# Side-chain changes in a nanobody against UPF0250 protein GCM10007876_29280

The target is UPF0250 protein GCM10007876_29280 from Oceanospirillaceae.

Target sequence: MQNQEPPKIEFPCPGYPIKVLGENAHDFQDFVIETLRGLMPEDDIDLLGMRSAPSRNGRFLSITVKIVAQSEGHLSTIHETFMSSSRVRMVL

Starting nanobody, numbered sequentially along the chain: DVQLQESGGGLVQAGGSLRLSCAASGSISSPLVMGWWRQAPGKEREFVARIDKVGDTILADSVKGRFTISIDSAENTLALQMNRLKPEDTAVYYCFAISGKKYWGQGTQVTVSS

Co-folded model of the target and the binder:
């Protein structure tokens, strides 16, 4: 089947990956979890699959988690919420 | 220091309705998100609903079709209209706001008798 445009994301989108990069602090993963819990039901967050990894020089911590994204507006709100915190460097 | 103040809780029979309100102090300016959590005795707190700056809402599946979240921009207050209440909705309901930091209210008790 010929597709002339990239497929658009359909919502709700289960398994949508969010990556949050921030300062490497012992409670940063908890901060990410608690932020998401204020933005969506916990059942929409894959807590068991959540991963953390330090950056190469150890200055940052990257948290990767999959969620059920409800809309582009939902994703925009998640992004803006994380970026409003001084603890967060980047959201992908 | 009380920055969010809930009101409207109480005792109601199953099938009834309540409307919760939450007033934000001026120190919480232009929140990105406001919403409600609840916690029943002996259980972990549970997301109920939230609304963002443009009025987009997300509700927990357990309350969809029964609860409505809104912001009264003239009053700068968050509201939760709770219809067709069930005993399972019995909990302390907490208002929250996200504006750089996360803020919590003191909670208001909702009790639904069978």
């Amino acid at each position: 089947m010929q597709n002339q445009e990239p497929p658009k994301i359909e919502f709700p989108c289960p398994g949508y990956p969010i990556k949050v990069l921030g300062e490497n602090a012992h409670d940063f993963q908890d901060f990410v979890i608690e932020t998401l819990r204020g933005l969506m039901p916990e059942d929409d967050i894959d807590l068991l699959g959540m991963r953390s990894a330090p950056s190469r020089n150890g200055r940052f911590l990257s948290i990767t988690v999959k969620i059920v994204a409800q809309s582009e507006g939902h994703l925009s709100t998640i992004h803006e919420t994380f970026m409003s915190s001084s603890r967060v460097r980047m959201v992908l | 220091d009380v920055q969010l103040q809930e009101s409207g809780g109480g005792l109601v029979q199953a099938g009834g309705s309540l409307r919760l309100s939450c007033a934000a102090s001026g120190s919480i300016s232009s929140p990105l998100v406001m919403g409600w959590w609840r916690q029943a005795p002996g259980k972990e707190r549970e997301f109920v609903a939230r609304i963002d700056k443009v009025g987009d809402t997300i509700l927990a599946d357990s309350v969809k079709g029964r609860f409505t979240i809104s912001i009264d921009s003239a009053e700068n207050t968050l509201a939760l209209q709770m219809n067709r209440l069930k005993p399972e909705d019995t909990a302390v309901y907490y208002c929250f706001a996200i504006s750089g930091k996360k803020y919590w209210g003191q909670g208001t008790q909702v009790t639904v008798s069978s």

All structures and binding changes here are computed predictions, not measurements.

## The helical face around target Gly38 and Thr81

Step 1 makes three binder changes: Leu32Met, Asp56Pro and Gly100Val. In their presence, predicted binding appears greatly diminished. Leu32 originally rests against target Glu80, while Asp56 and Gly100 graze target Gly73 and Ser84, respectively. The variant cannot be placed reliably, so the cause is unclear, and the starting design remains the template.

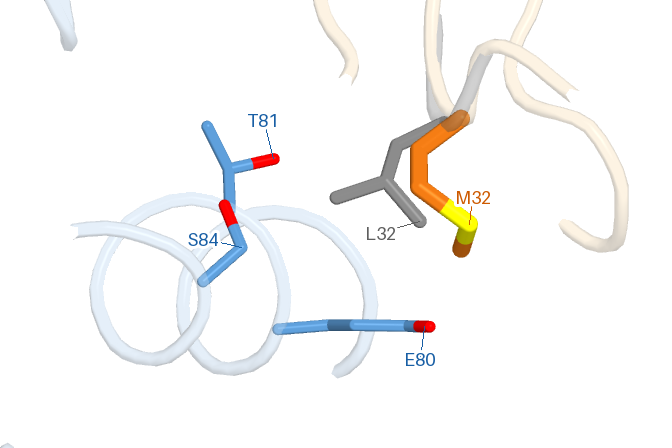
Leu32Met, overlaid on the earlier pose near target Glu80, Thr81 and Ser84, with the old side chain gray, the new orange and target residues blue. Only one of the repeated predictions is pictured each time, with dashes for its possible hydrogen bonds; some don't hold up in repeat predictions, and the text doesn't count them.

Step 2 tries Ile98Thr, which ranks below the template for predicted binding. Ile98 in CDR3 sits against target Thr81, whereas threonine hardly reaches it, and binder Arg50 also loses its packing with target Leu39. The smaller, more polar residue probably covers this surface less well.

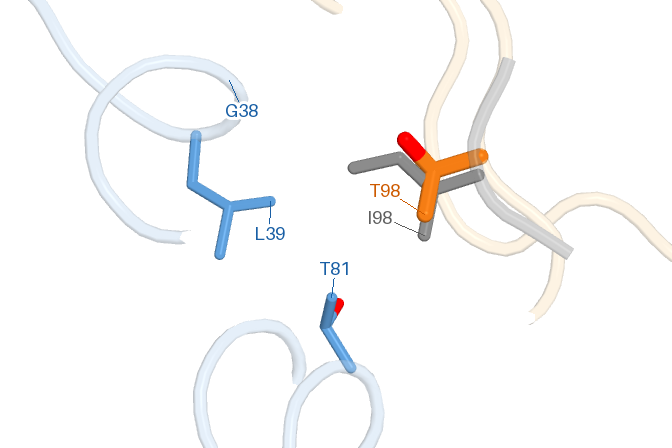
Ile98Thr with target Gly38, Leu39 and Thr81.

Step 3 pairs Asp52Glu with Phe96Tyr, and in silico affinity declines sharply. In the template, Asp52 hydrogen-bonds to target Thr77 and Phe96 lies over target Gly38. The variant has no dependable binding mode. Both side chains grow, so either might overfill its site.

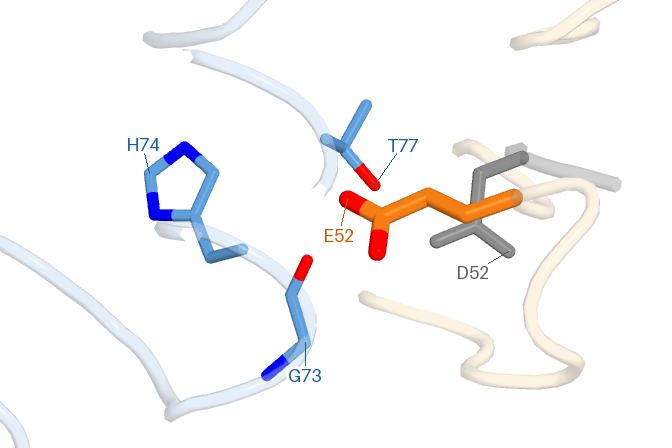
Asp52Glu with target Gly73, His74 and Thr77.

As for Leu32Tyr with Gly100Thr, step 4, the binder is expected to bind far worse. Both add bulk near the target helix carrying Glu80 and Ser84, but the modelled complex is too uncertain to show which matters.

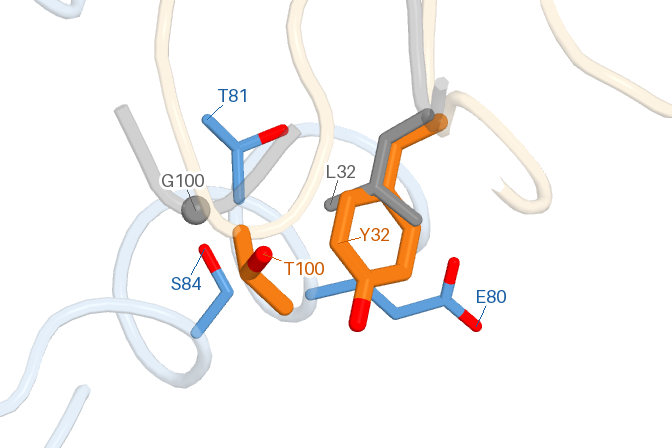
Leu32Tyr and Gly100Thr with target Glu80, Thr81 and Ser84.

Step 5 introduces Phe96Ile alone, and predicted binding appears greatly diminished, with no trustworthy placement. Target Gly38 has no side chain, leaving backbone exposed for a flat ring to cover. A shorter, branched isoleucine plausibly cannot do the same.

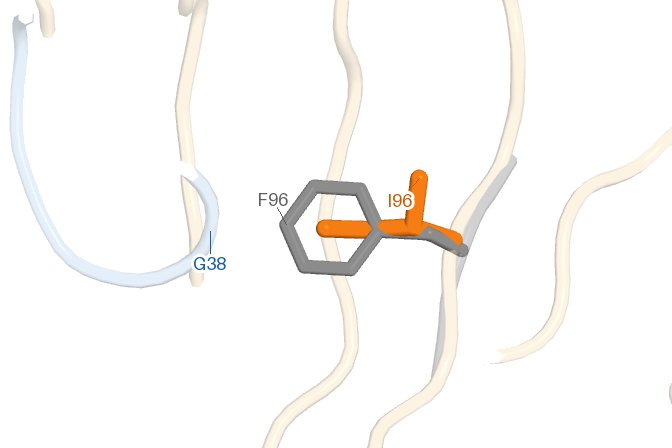
Phe96Ile with target Gly38.

## CDR2 near target Ser71, and the flanks of CDR3

Step 6 is Asp56Glu, which ranks above the template for predicted binding. Aspartate only skims target Gly73, while glutamate, one methylene longer, hydrogen-bonds to target Ser71. The extra reach seems to outweigh binder Arg50 losing its packing with target Leu39. Glu56 joins the template.

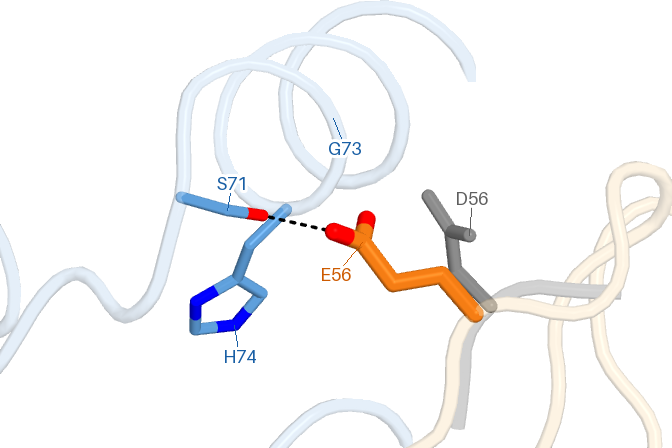
Asp56Glu with target Ser71, Gly73 and His74.

Step 7 tests Phe96Asn, and computed affinity falls steeply. No convincing complex emerges. A small polar amide is apparently no better a substitute than isoleucine for the ring over target Gly38.

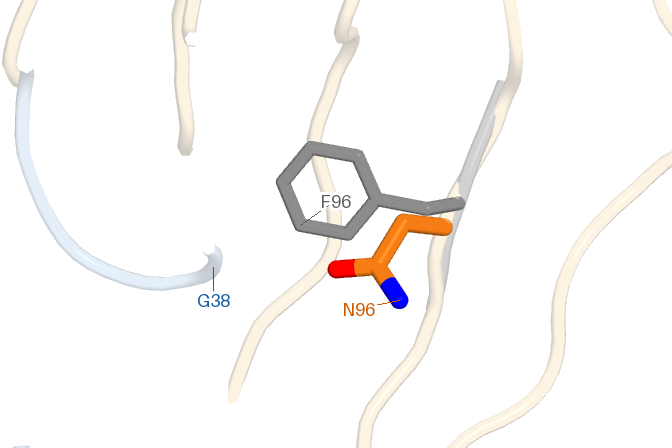
Phe96Asn with target Gly38.

With Leu32Tyr and Lys102Tyr in step 8, the binder ends up binding worse in the prediction. Tyr32 keeps target Glu80 but trades Thr81 for Ser84. Position 102 gives up a hydrogen bond and packing with target Thr35 to lean on Gly38. Either exchange could be responsible, and neither is kept.

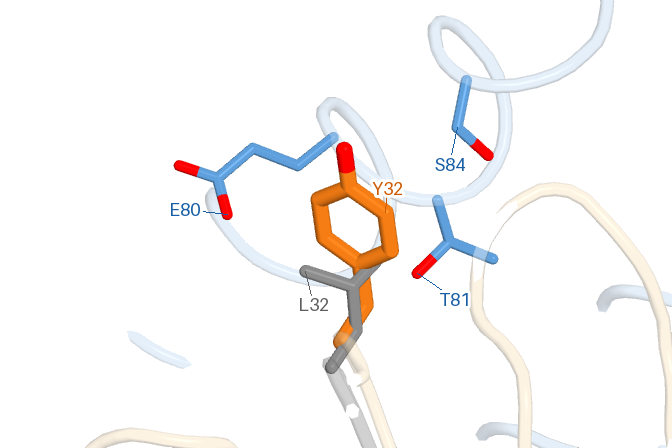
Leu32Tyr with target Glu80, Thr81 and Ser84.

Step 9 combines Met34Ala and Lys102Met, and predicted binding appears enhanced. Binder position 34 makes no lasting contact either way. Met102 loses the hydrogen bond to target Thr35 and just brushes Glu34, Thr35 and Gly38, so that bond looks dispensable. Binder Arg50 settles back against target Leu39, while Leu32 loosens from target Thr81. These contacts do not clearly explain the gain, and both changes enter the template.

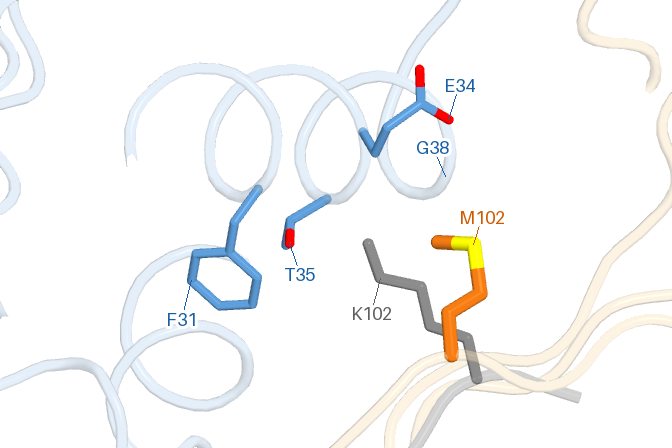
Lys102Met with target Phe31, Glu34, Thr35 and Gly38.

## The periphery, target Gln70 and target Leu39

Step 10, Ser29Asp with Lys101Asp, ranks about level with the template for predicted binding. Neither position engages the target before or after, which may be why the added negative charge matters little. The template is unchanged.

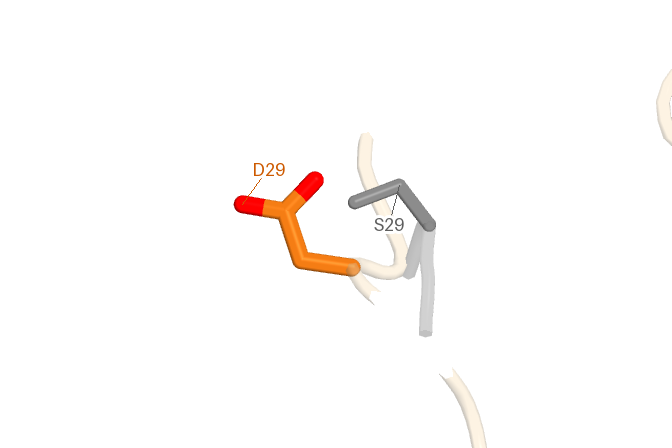
Ser29Asp, with no target residue near enough to draw.

Step 11 brings Glu56Ser, Ile58His and Phe96Gln, and modelled affinity drops far below the template's. Ser56 loses the bond to target Ser71, and His58 keeps target Gln70 but not His74. Gln96 hydrogen-bonds to the backbone of target Gly38 instead of covering it. The whole binder shifts: its Val33 moves from target Leu39 to Thr77, and its Trp37 leaves target Arg37 for Leu39 and Met40. A new hydrogen bond apparently cannot pay for so much disruption.

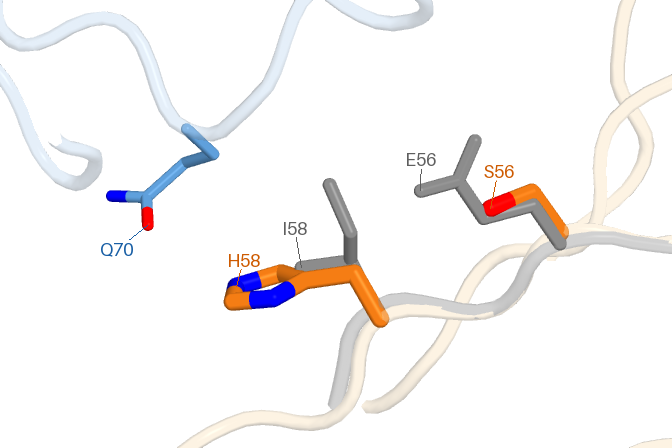
Ile58His and Glu56Ser with target Gln70, the old binder overlaid on the new pose.

As for Val33Asn with Gly100Lys, step 12, predicted binding ends up far worse, and the variant finds no reliable orientation. Val33 normally makes a hydrophobic contact with target Leu39 that asparagine would probably serve poorly, though Lys100 may also contribute.

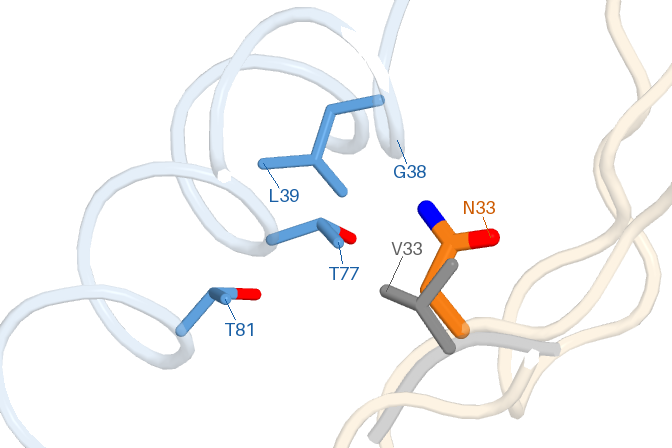
Val33Asn with target Gly38, Leu39, Thr77 and Thr81.

## Along the target helix from His74 to Ser84

In the presence of Ser99Arg, step 13, predicted binding appears essentially unaffected. Serine has no stable contact, arginine lightly meets target Ser84, and the backbone of binder Gly100 gains a hydrogen bond to that residue. These additions seem worth little on their own, and the template keeps serine.

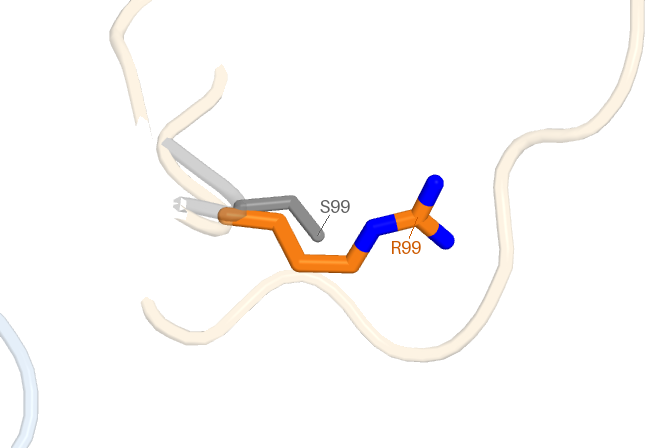
Ser99Arg, with no target residue near enough to draw.

Step 14, Ile58Tyr with Gly100Thr, ranks far below the template for predicted binding. Ile58 fits against target Gln70 and His74, where tyrosine may be too large, but there is no credible complex to inspect. Gly100Thr also appeared in step 4, which makes it a suspect without isolating it.

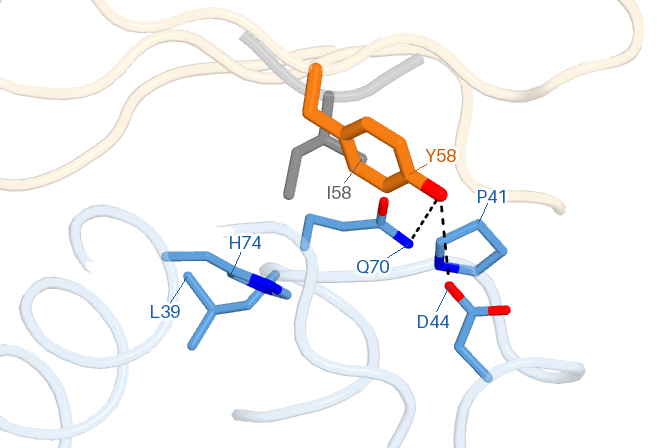
Ile58Tyr with target Leu39, Pro41, Asp44, Gln70 and His74.

Step 15 combines Leu32Met, Glu56Thr and Gly100Glu, and in silico affinity is on par with the template. Met32 lies more firmly against target Glu80, Thr81 and Ser84, Thr56 loses target Ser71, and Glu100, like glycine, skims target Ser84 and Ser85. Binder Ile98 also reaches target Gly38, and the Ser99 backbone bonds to target Ser84. Gains and losses may cancel, and nothing is carried forward.

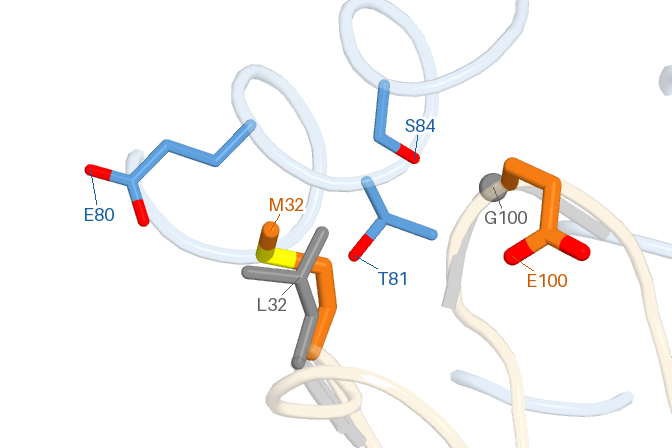
Leu32Met and Gly100Glu with target Glu80, Thr81 and Ser84.

With Ser30Arg, Pro31Gln and Ser99Arg in step 16, the binder is predicted to bind better. Positions 30 and 31 have no persistent target contact before or after. Arg99 again grazes target Ser84, and the Gly100 backbone bonds to it. Binder Ile98 gains contact with target Gly38 as Trp37 loses it. Since Ser99Arg alone was neutral, the CDR1 changes probably contribute, perhaps through loop shape or charge. All three join the template.

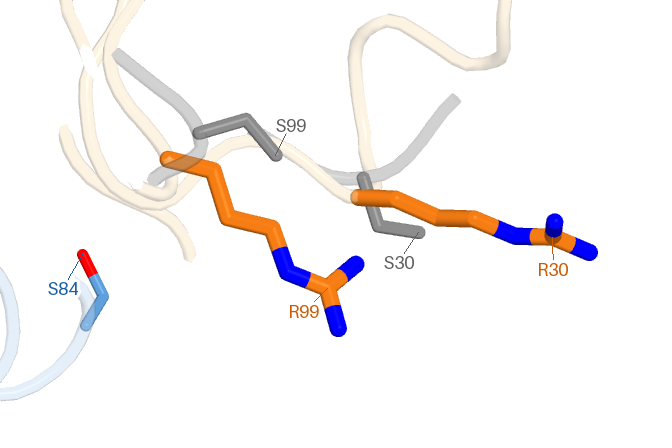
Ser99Arg and Ser30Arg with target Ser84.

Step 17 makes Ser29Asp and Ala34Leu, and predicted binding appears about the same. Neither site holds a target contact in either form, and neither change is adopted.

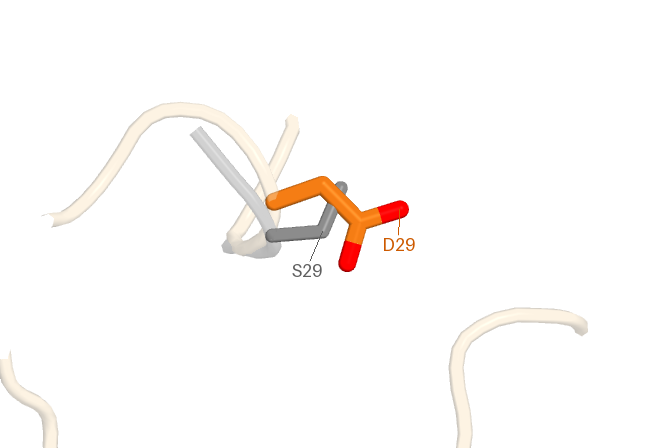
Ser29Asp, with no target residue within drawing range.

Step 18, Phe96Ile with Gly100Asn, ranks far lower than the template for predicted binding. Ile96 scarcely reaches target Gly38, and Asn100 loses the backbone bond to target Ser84, although Arg99 picks one up. Binder Phe47 and Ile98 gain contact with target Leu39, while Asp52 and Ile98 lose their packing with target Thr77 and Thr81, respectively. Given step 5, losing the ring could be explanation enough.

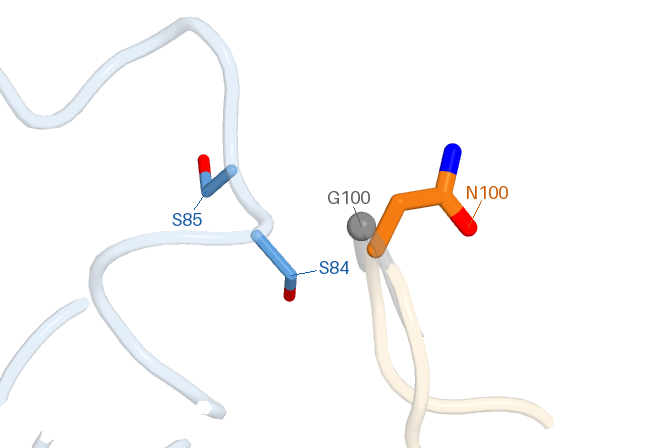
Gly100Asn with target Ser84 and Ser85.

## The interface as a whole

The best design is the template from step 16, whose predicted binding is far better than the start's. It carries Ser30Arg, Pro31Gln, Met34Ala, Asp56Glu, Ser99Arg and Lys102Met.

Final sequence: DVQLQESGGGLVQAGGSLRLSCAASGSISRQLVAGWWRQAPGKEREFVARIDKVGETILADSVKGRFTISIDSAENTLALQMNRLKPEDTAVYYCFAIRGKMYWGQGTQVTVSS

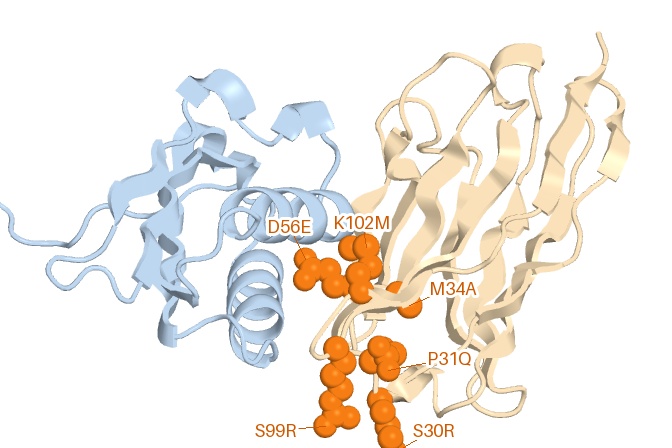
The final complex, target pale blue and binder pale orange, with side chains that differ from the start as orange spheres.

The predictions favor a hydrophobic center over target Gly38, Leu39 and Thr81. Single changes support phenylalanine at binder position 96 and isoleucine over threonine at 98, while the case for Val33 is less direct. Beside these, binder Trp37 and Arg50 hydrogen-bond to the target backbone at Arg37 and Leu39, and Phe47 covers target Met40 and Pro41.

Around that center, they favor polar groups with suitable reach. Glu56, bonding to target Ser71, is the only gain traced to a single change. The final model also pairs binder Asp52 with target Thr77, Lys53 with target Glu80 in a salt bridge, and the Gly100 backbone with target Ser84. Aliphatic Leu32 rests on target Glu80, and Ile58 on target Gln70 and His74.

Above all, the predictions argue against replacing Phe96, since every variant that does so fares far worse. Tyrosine at 32, rings at 58, glutamate at 52 and most replacements of Gly100 also deserve caution, although each is seen only alongside other changes.